Client: The target is an oxidoreductase, possibly just one domain of it, from a candidate division KSB1 bacterium. Its sequence is: MISKSSSSMTLRQLEKNAKAFFDSGYNCAESILTAILEAFAEEIPRDVPRSASAFGGGIGGSHDGPCGALSGGVIAIGYLLGRAQPGENLAAAKAIAAKFQQRHNDFYGTTNCRELLDKFGSQEDDRKCQEMVGKMAGVLARLLQDHGLKMRR

My starting design is a 78-residue minibinder: MTLEEILERYEKVYDRADENENLPEEARSEVFDLVFDLETAVPKYNEGDEDYSLERIEAILLEAERKLDEFEEEEAAQ

Predicted structure:
Amino acid sequence: MISKSSSSMTLRQLEKNAKAFFDSGYNCAESILTAILEAFAEEIPRDVPRSASAFGGGIGGSHDGPCGALSGGVIAIGYLLGRAQPGENLAAAKAIAAKFQQRHNDFYGTTNCRELLDKFGSQEDDRKCQEMVGKMAGVLARLLQDHGLKMRR
Amino acid sequence: MTLEEILERYEKVYDRADENENLPEEARSEVFDLVFDLETAVPKYNEGDEDYSLERIEAILLEAERKLDEFEEEEAAQ
């Protein structure tokens, strides 16, 4: 018997995928951006991980500036809900990005890379950063779903 | 309830809400808001924040479980 089914990725699988990207050598920003776009976008342009590459370790590995999980997620929001030119509606992208930043801050107490690393202390193979990448990917996916987006895969 | 027991049941709540394709979007959103609250509260409890007692964390868990139980009963009844 041939079964017809429609299935989408679970939040757990998306979180796992984001952590796997990080473990494979992507930075925090690249990892969350790629995981979210693989789940929600119809197709992923070749340049997508590149748009996040200069973030991570804050900005440019400096550990100053925003957490890569935040900056990479904000890039993903822009891709999914942003605009191509002035005049087009940006309200949803801005609202979700603001909420995403608030959820990151609520969970970790700060969105700043250096402050997060200070709170984490020593970590073997960046394990606390990896867990944060996965958790924040799940948080962003929940926010996108609450807005009405569906995971395509 | 101990924190360890709460965390075990939290994982199951997360999975139940995540995996049930029949859960209406509003119900899913309400359960995941509670999941987020619990995920926020546990680290704060561990840090000694007096606003985040085990009793408060347990209450969040039980409410999330209650919401899921109600929906699953409705789903079974059609």
């Amino acid at each position: 018997m041939i079964s017809k089914s429609s299935s989408s990725m679970t939040l757990r699988q998306l979180e796992k995928n984001a952590k796997a990207f990080f473990d494979s050598g992507y930075n925090c920003a690249e990892s969350i951006l790629t995981a979210i776009l693989e789940a929600f976008a119809e197709e992923i342009p070749r340049d997508v991980p590149r748009s996040a590459s200069a973030f991570g370790g804050g900005i440019g590995g400096s550990h100053d500036g925003p957490c890569g999980a935040l900056s990479g997620g904000v890039i993903a929001i822009g891709y999914l809900l942003g605009r191509a030119q002035p005049g087009e509606n940006l309200a949803a992208a801005k609202a979700i990005a603001a909420k995403f930043q608030q959820r990151h801050n609520d969970f970790y107490g700060t969105t700043n890379c250096r402050e997060l690393l200070d709170k984490f202390g020593s970590q073997e193979d960046d394990r606390k950063c990896q867990e944060m990448v996965g958790k924040m990917a799940g948080v962003l996916a929940r926010l996108l779903q609450d807005h009405g987006l569906k995971m395509r895969r | 309830m101990t924190l360890e027991e709460i965390l075990e049941r939290y994982e199951k709540v997360y999975d139940r809400a995540d995996e049930n394709e029949n859960l209406p979007e509003e119900a899913r959103s309400e359960v995941f808001d509670l999941v987020f609250d619990l995920e926020t509260a546990v680290p704060k409890y561990n840090e000694g924040d007096e606003d985040y007692s085990l009793e408060r964390i347990e209450a969040i868990l039980l409410e999330a479980e209650r919401k899921l139980d109600e929906f699953e009963e409705e789903e079974a009844a059609q």

Which site does it face?

Consultant: A mostly helical patch, where the target's L11 and F107 offer hydrophobic surface among charged residues such as R12, E15, R103, D106, K135 and R142. The binder's first helix brings Y14 and D18 to it, and its second brings F32, F36 and E39. All structures and outcomes here are computed, not measured by experiment.

Client: Changes are to the binder, and each round is compared with the baseline, the best design so far. Tighter or looser binding after Y14Q+F36L?

Consultant: Much looser, by prediction. In the baseline, Y14 rests against the target's L11 and R12 and hydrogen-bonds to E15, while F36 lies against R103 and D106. With both rings gone, no reliable binding arrangement emerges, and neither change can be blamed alone.

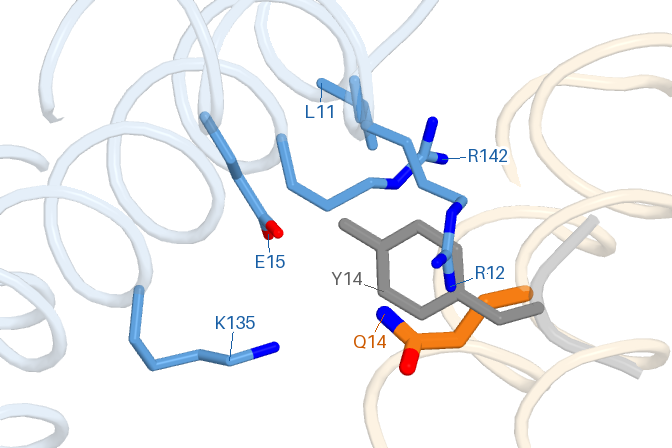
Y14Q beside the target's L11, R12 and E15, with the old side chain gray, the new one orange and target residues blue. Here and below, any dashes link polar atoms that lie close in one sampled model; only those that persist from model to model count as bonds in the text.

Client: Does E11D+F36K represent an improvement?

Consultant: No, predicted binding is about the same, although the binder sits differently. Position 11 trades its salt bridge with the target's R12 for one with K135. K36 leaves R103 and D106 to touch L11 and pair with E15, so the new contacts may offset the old.

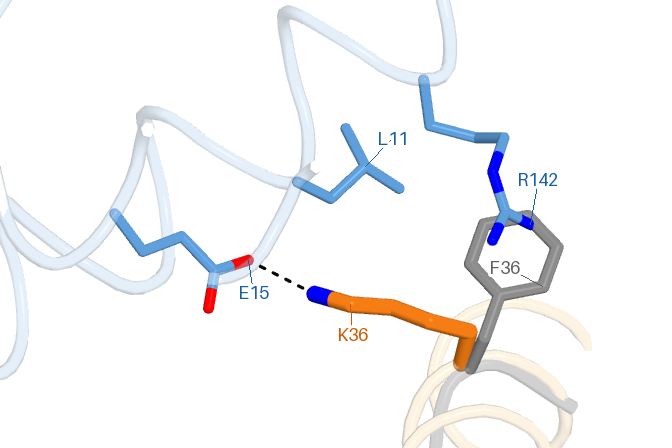
F36K near the target's L11, E15 and R142, with the old binder laid onto the new pose.

Client: Does N22D make the binder stick better?

Consultant: Yes, predicted binding improves, and N22D enters the baseline. This loop position has no lasting target contact before or after, and the binder's E25 loses a salt bridge to K150, so the contacts don't explain the gain.

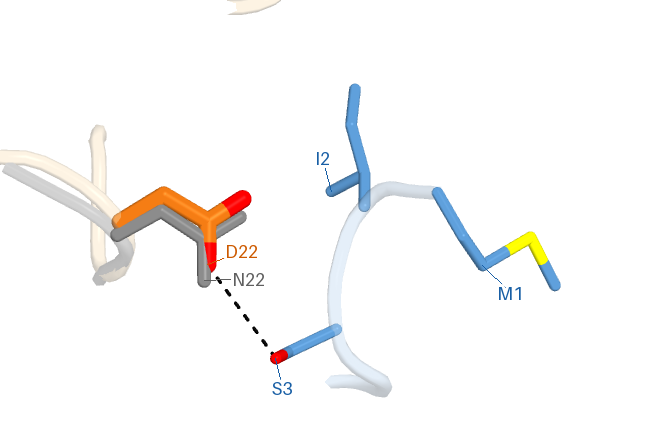
N22D with the target's M1, I2 and S3.

Client: Tighter or looser with E39I?

Consultant: Far looser in the model, with no dependable placement on the target. E39 lies against the target's F107 and K135 and forms salt bridges with K135 and R142. Isoleucine offers hydrophobic surface but cannot pair with those charges, which probably matters.

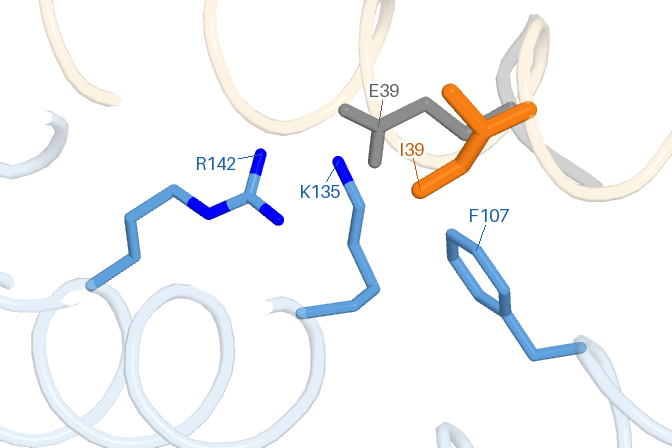
E39I laid onto the earlier design's pose, near the target's F107, K135 and R142.

Client: Is E25Q an improvement?

Consultant: No, it is predicted to be neither better nor worse. E25, on the second helix, only grazes the target's Q145, D146 and G148. Glutamine hydrogen-bonds to the D146 backbone, and the binder's F36 and T40 pick up V139 and F107 respectively, without clear benefit.

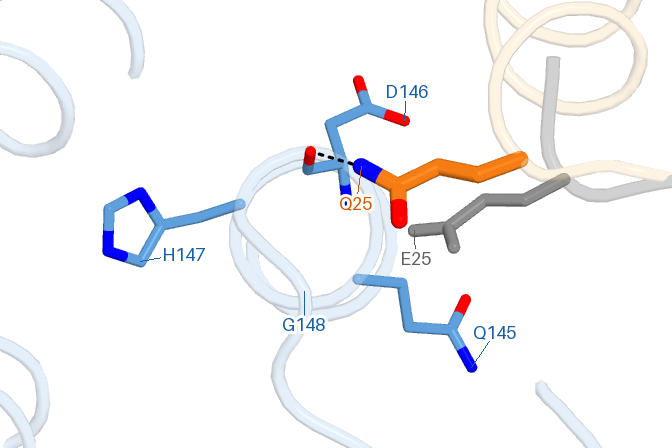
E25Q beside the target's Q145, D146 and G148.

Client: What is your view of Y14E: does it help binding?

Consultant: No, it makes predicted binding much worse. Glutamate still touches the target's L11 and gains a salt bridge to R142, but it puts a negative charge near E15, tyrosine's former hydrogen-bond partner. The binder's D18 also loses contacts with T10 and R12. Losing the ring and adding repulsion probably both cost.

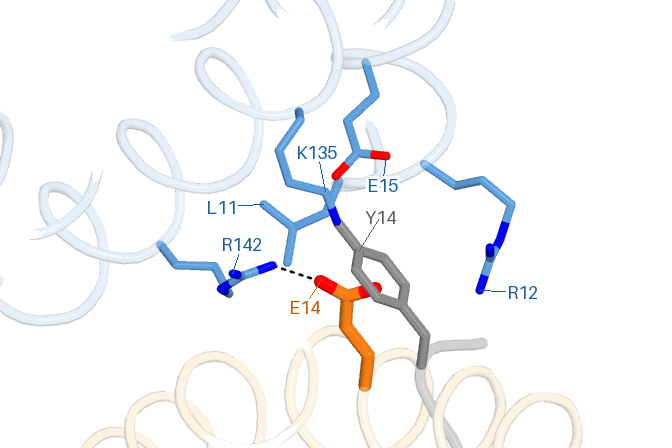
Y14E among the target's L11, R12, E15 and R142.

Client: Tighter or looser after E25Q+F36Y?

Consultant: Neither, really, as modelled. Q25 only brushes the target. Y36 keeps phenylalanine's contacts with R103 and F107 and now hydrogen-bonds to D106, while the binder's D33 loses its salt bridge to R103. Tyrosine appears to be tolerated here.

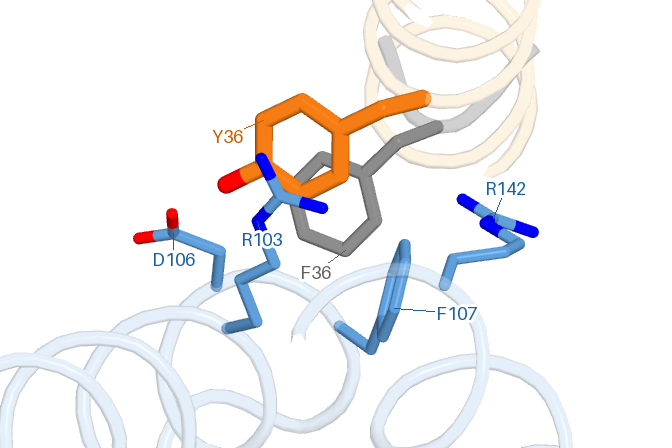
F36Y against the target's R103, D106 and F107.

Client: Does D18P+F36I improve on the baseline?

Consultant: No, it is a large predicted regression, with no credible docking. D18 sits against the target's T10 and L11 and hydrogen-bonds to the backbone of L11 and R12. Proline cannot make those bonds and may distort the first helix, while isoleucine removes the ring lying on R103, D106 and F107. Either could be responsible.

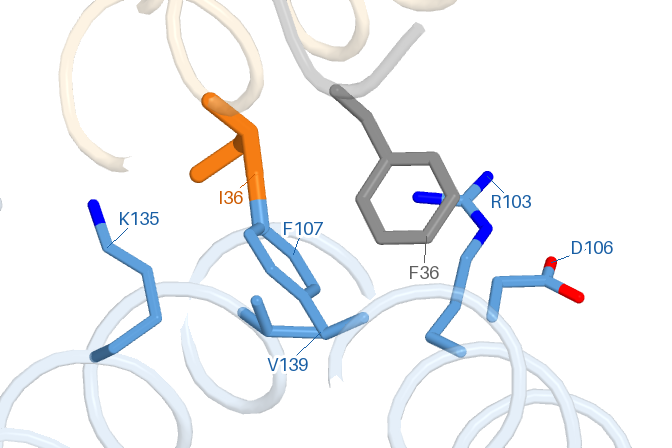
F36I near the target's R103, D106 and F107.

Client: Would Y14D+E21D stick better?

Consultant: No, it is expected to bind far worse, and its position is uncertain. The loop residue E21 hardly reaches the target's S7, so suspicion falls on aspartate at 14, which is short and shares E15's charge. The pair doesn't prove that.

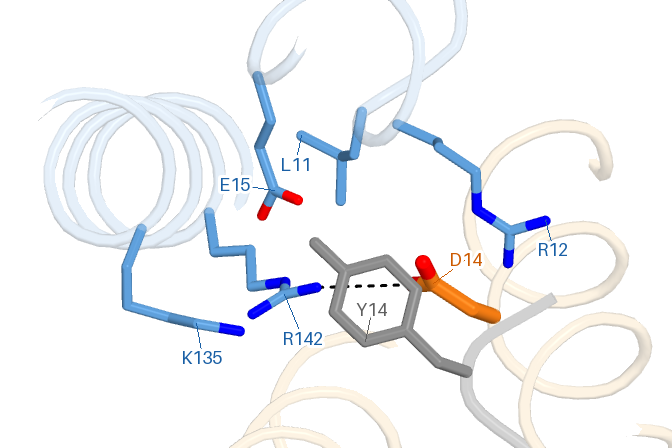
Y14D beside the target's L11, R12 and E15.

Client: Tighter or looser with Y14N+F32Y?

Consultant: Much looser, the prediction says, with no trustworthy arrangement. In the baseline, both Y14 and F32 touch the target's L11, and F32 also lies against R142. Asparagine shrinks one side chain and tyrosine adds a hydroxyl to the other; their effects can't be separated.

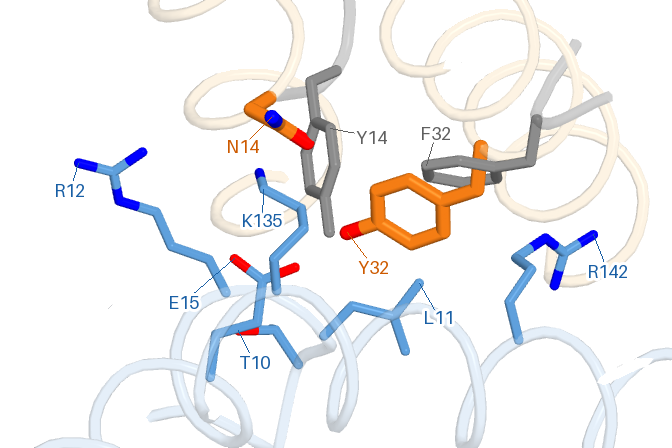
Y14N+F32Y around the target's L11, R12, E15 and R142.

Client: Does Y14K+T40L count as an improvement?

Consultant: No, computed binding falls sharply, and the binder finds no convincing fit. Lysine could in principle pair with the target's E15, but it lacks a ring to cover L11 and brings positive charge toward R12. Leucine also replaces the small, polar T40 against D106, so the blame may be shared.

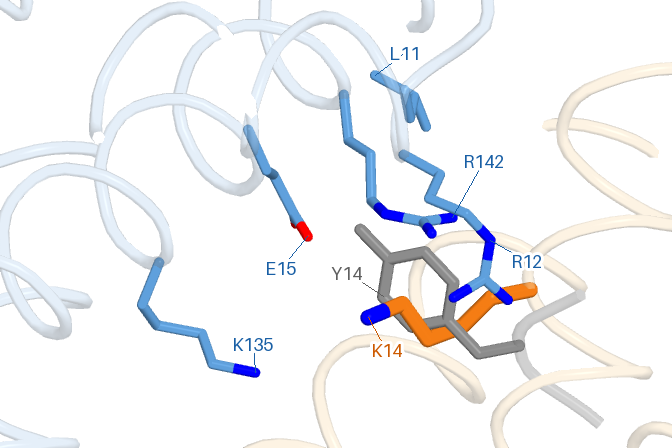
Y14K near the target's L11, R12 and E15.

Client: And does R28N+T40Y help it stick?

Consultant: No, predicted binding is far worse. Position 28, on the second helix, switches its hydrogen bond from the target's Q145 to R142, and Y40 touches D106 as threonine does. Tyrosine may be too bulky there, but these contacts don't account for so large a drop.

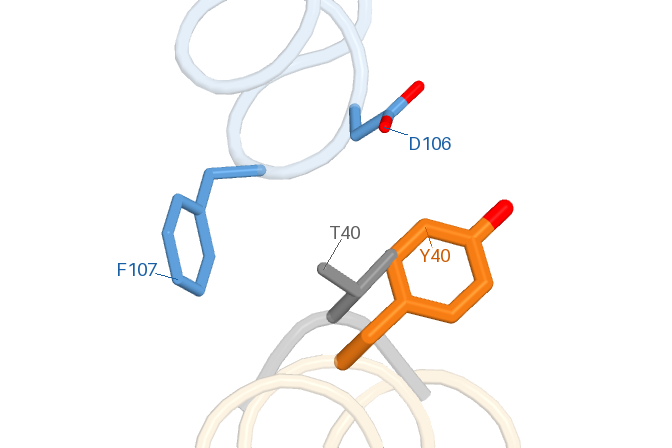
T40Y beside the target's D106 and F107.

Client: Tighter or looser after Y14A+E21L?

Consultant: Far looser by prediction, without a well-defined complex. E21 has little contact to lose, whereas alanine removes the ring against the target's L11 and R12 and the hydroxyl that reaches E15. Every replacement of Y14 so far accompanies a large loss, suggesting that tyrosine itself matters.

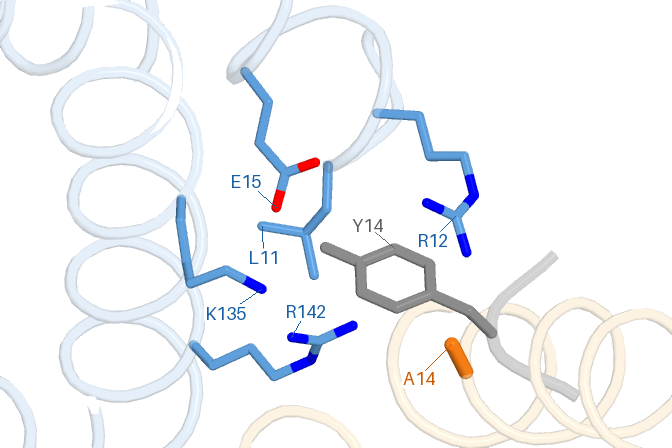
Y14A with the target's L11, R12 and E15.

Client: Is D18F an improvement?

Consultant: No, it is a major regression in the model, leaving no reliable placement. Aspartate's small carboxylate accepts hydrogen bonds from the target's L11 and R12 backbone near the start of a helix. Phenylalanine can't do that, and its bulk may crowd T10 and L11.

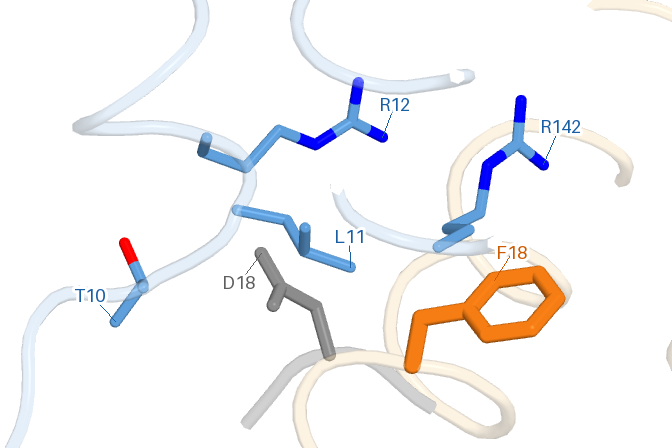
D18F near the target's T10, L11 and R12.

Client: Does E39N make it hold the target better?

Consultant: No, predicted binding is much worse, and the binder shifts. Asparagine still touches the target's F107 but loses the salt bridges to K135 and R142. Together with E39I, this suggests the position needs glutamate's charge, and perhaps its reach.

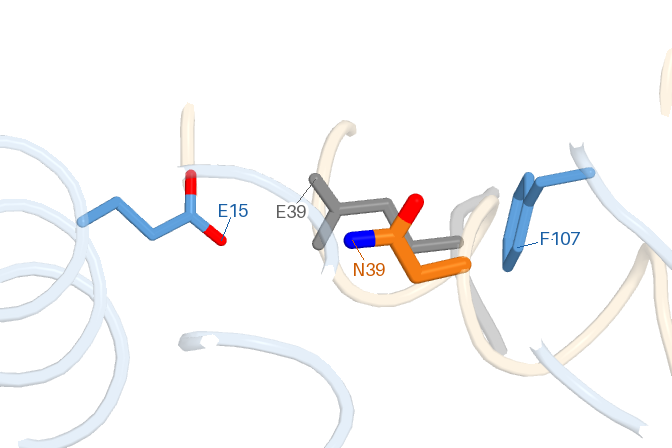
E39N with the target's E15 and F107, the old binder laid onto the new pose.

Client: Tighter or looser with F36Y+P43R?

Consultant: Tighter, as predicted, and both changes join the baseline. Y36 keeps the target's R103 and F107, gives up D106, and adds V139 and R142. Where proline scarcely meets F107, R43 hydrogen-bonds to the backbone of D106 and F107 and lies against Y108 and G109. Removing proline may also steady the second helix.

Meanwhile, the target's R142 trades its salt bridge with the binder's E39 for one with E25, and ends up close to the binder's R28. F36Y brings no gain alongside E25Q, which hints that R43 contributes, but neither change is tested alone.

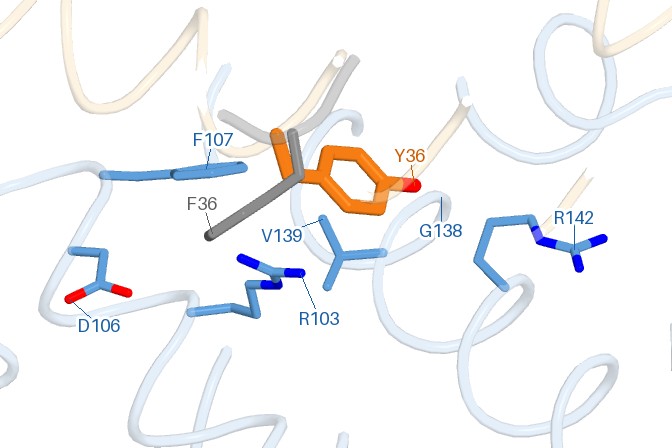
F36Y among the target's R103, F107, V139 and R142.

Client: Does R28K+E47D represent an improvement?

Consultant: Yes, a predicted improvement, and both are carried forward. R28 presses against the target's R142, positive against positive, whereas K28 makes only slight contact, which may ease repulsion. D47 keeps glutamate's salt bridge to K119. The binder's R43 now rests against F107 instead of bonding to its backbone. The credit can't be divided.

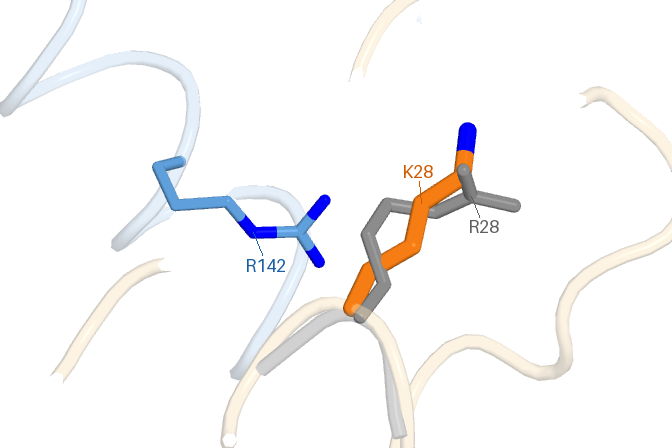
R28K beside the target's R142.

Client: Would E25Q+Y45H make it stick better?

Consultant: No, predicted binding stays roughly where it is. Glutamine turns the salt bridge with the target's R142 into a hydrogen bond, apparently an adequate substitute. Position 45, on the second helix, makes no persistent target contact with either side chain.

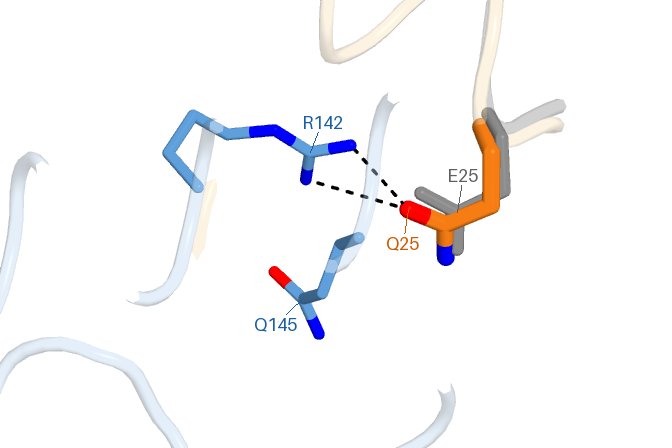
E25Q near the target's R142 and Q145.

Client: Which design comes out best overall?

Consultant: The one carrying N22D+R28K+F36Y+P43R+E47D. Its modelled interface is confident, and it is predicted to bind far better than the start. Its sequence is: MTLEEILERYEKVYDRADENEDLPEEAKSEVFDLVYDLETAVRKYNDGDEDYSLERIEAILLEAERKLDEFEEEEAAQ

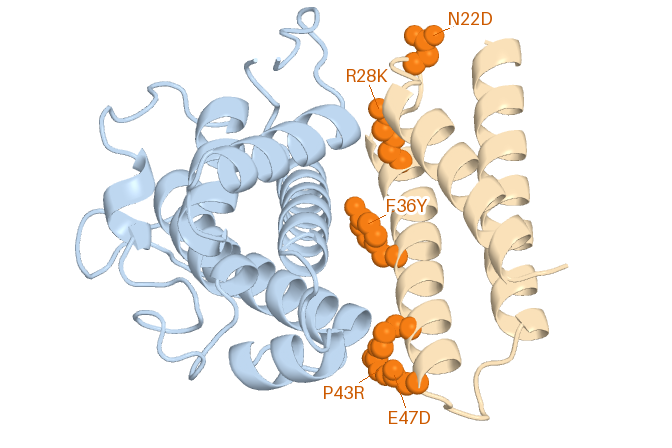
The final complex, with the target pale blue, the binder pale orange and side chains that differ from the start as orange spheres.

Client: So what does this target want from a binder?

Consultant: On the first helix, the predictions favor tyrosine at 14, covering the target's L11 and R12 and bonding to E15, and aspartate at 18 for the nearby backbone. On the second, they favor glutamate at 39 against K135 and F107. Aromatic rings at 32 and 36 cover L11 and F107 respectively, although a variant with lysine at 36 holds level in another arrangement.

Around that core, the best design reaches D106 through Y108 with arginine at 43, and pairs acidic side chains with the target's basic ones: 11 and 15 with R12, 33 and 37 with R103, and 47 with K119. Position 25 accepts glutamate or glutamine. The predictions argue against replacing Y14 or D18 or removing the charge at 39 and, more tentatively, against bulk at 40 or positive charge pressed against the target's R142.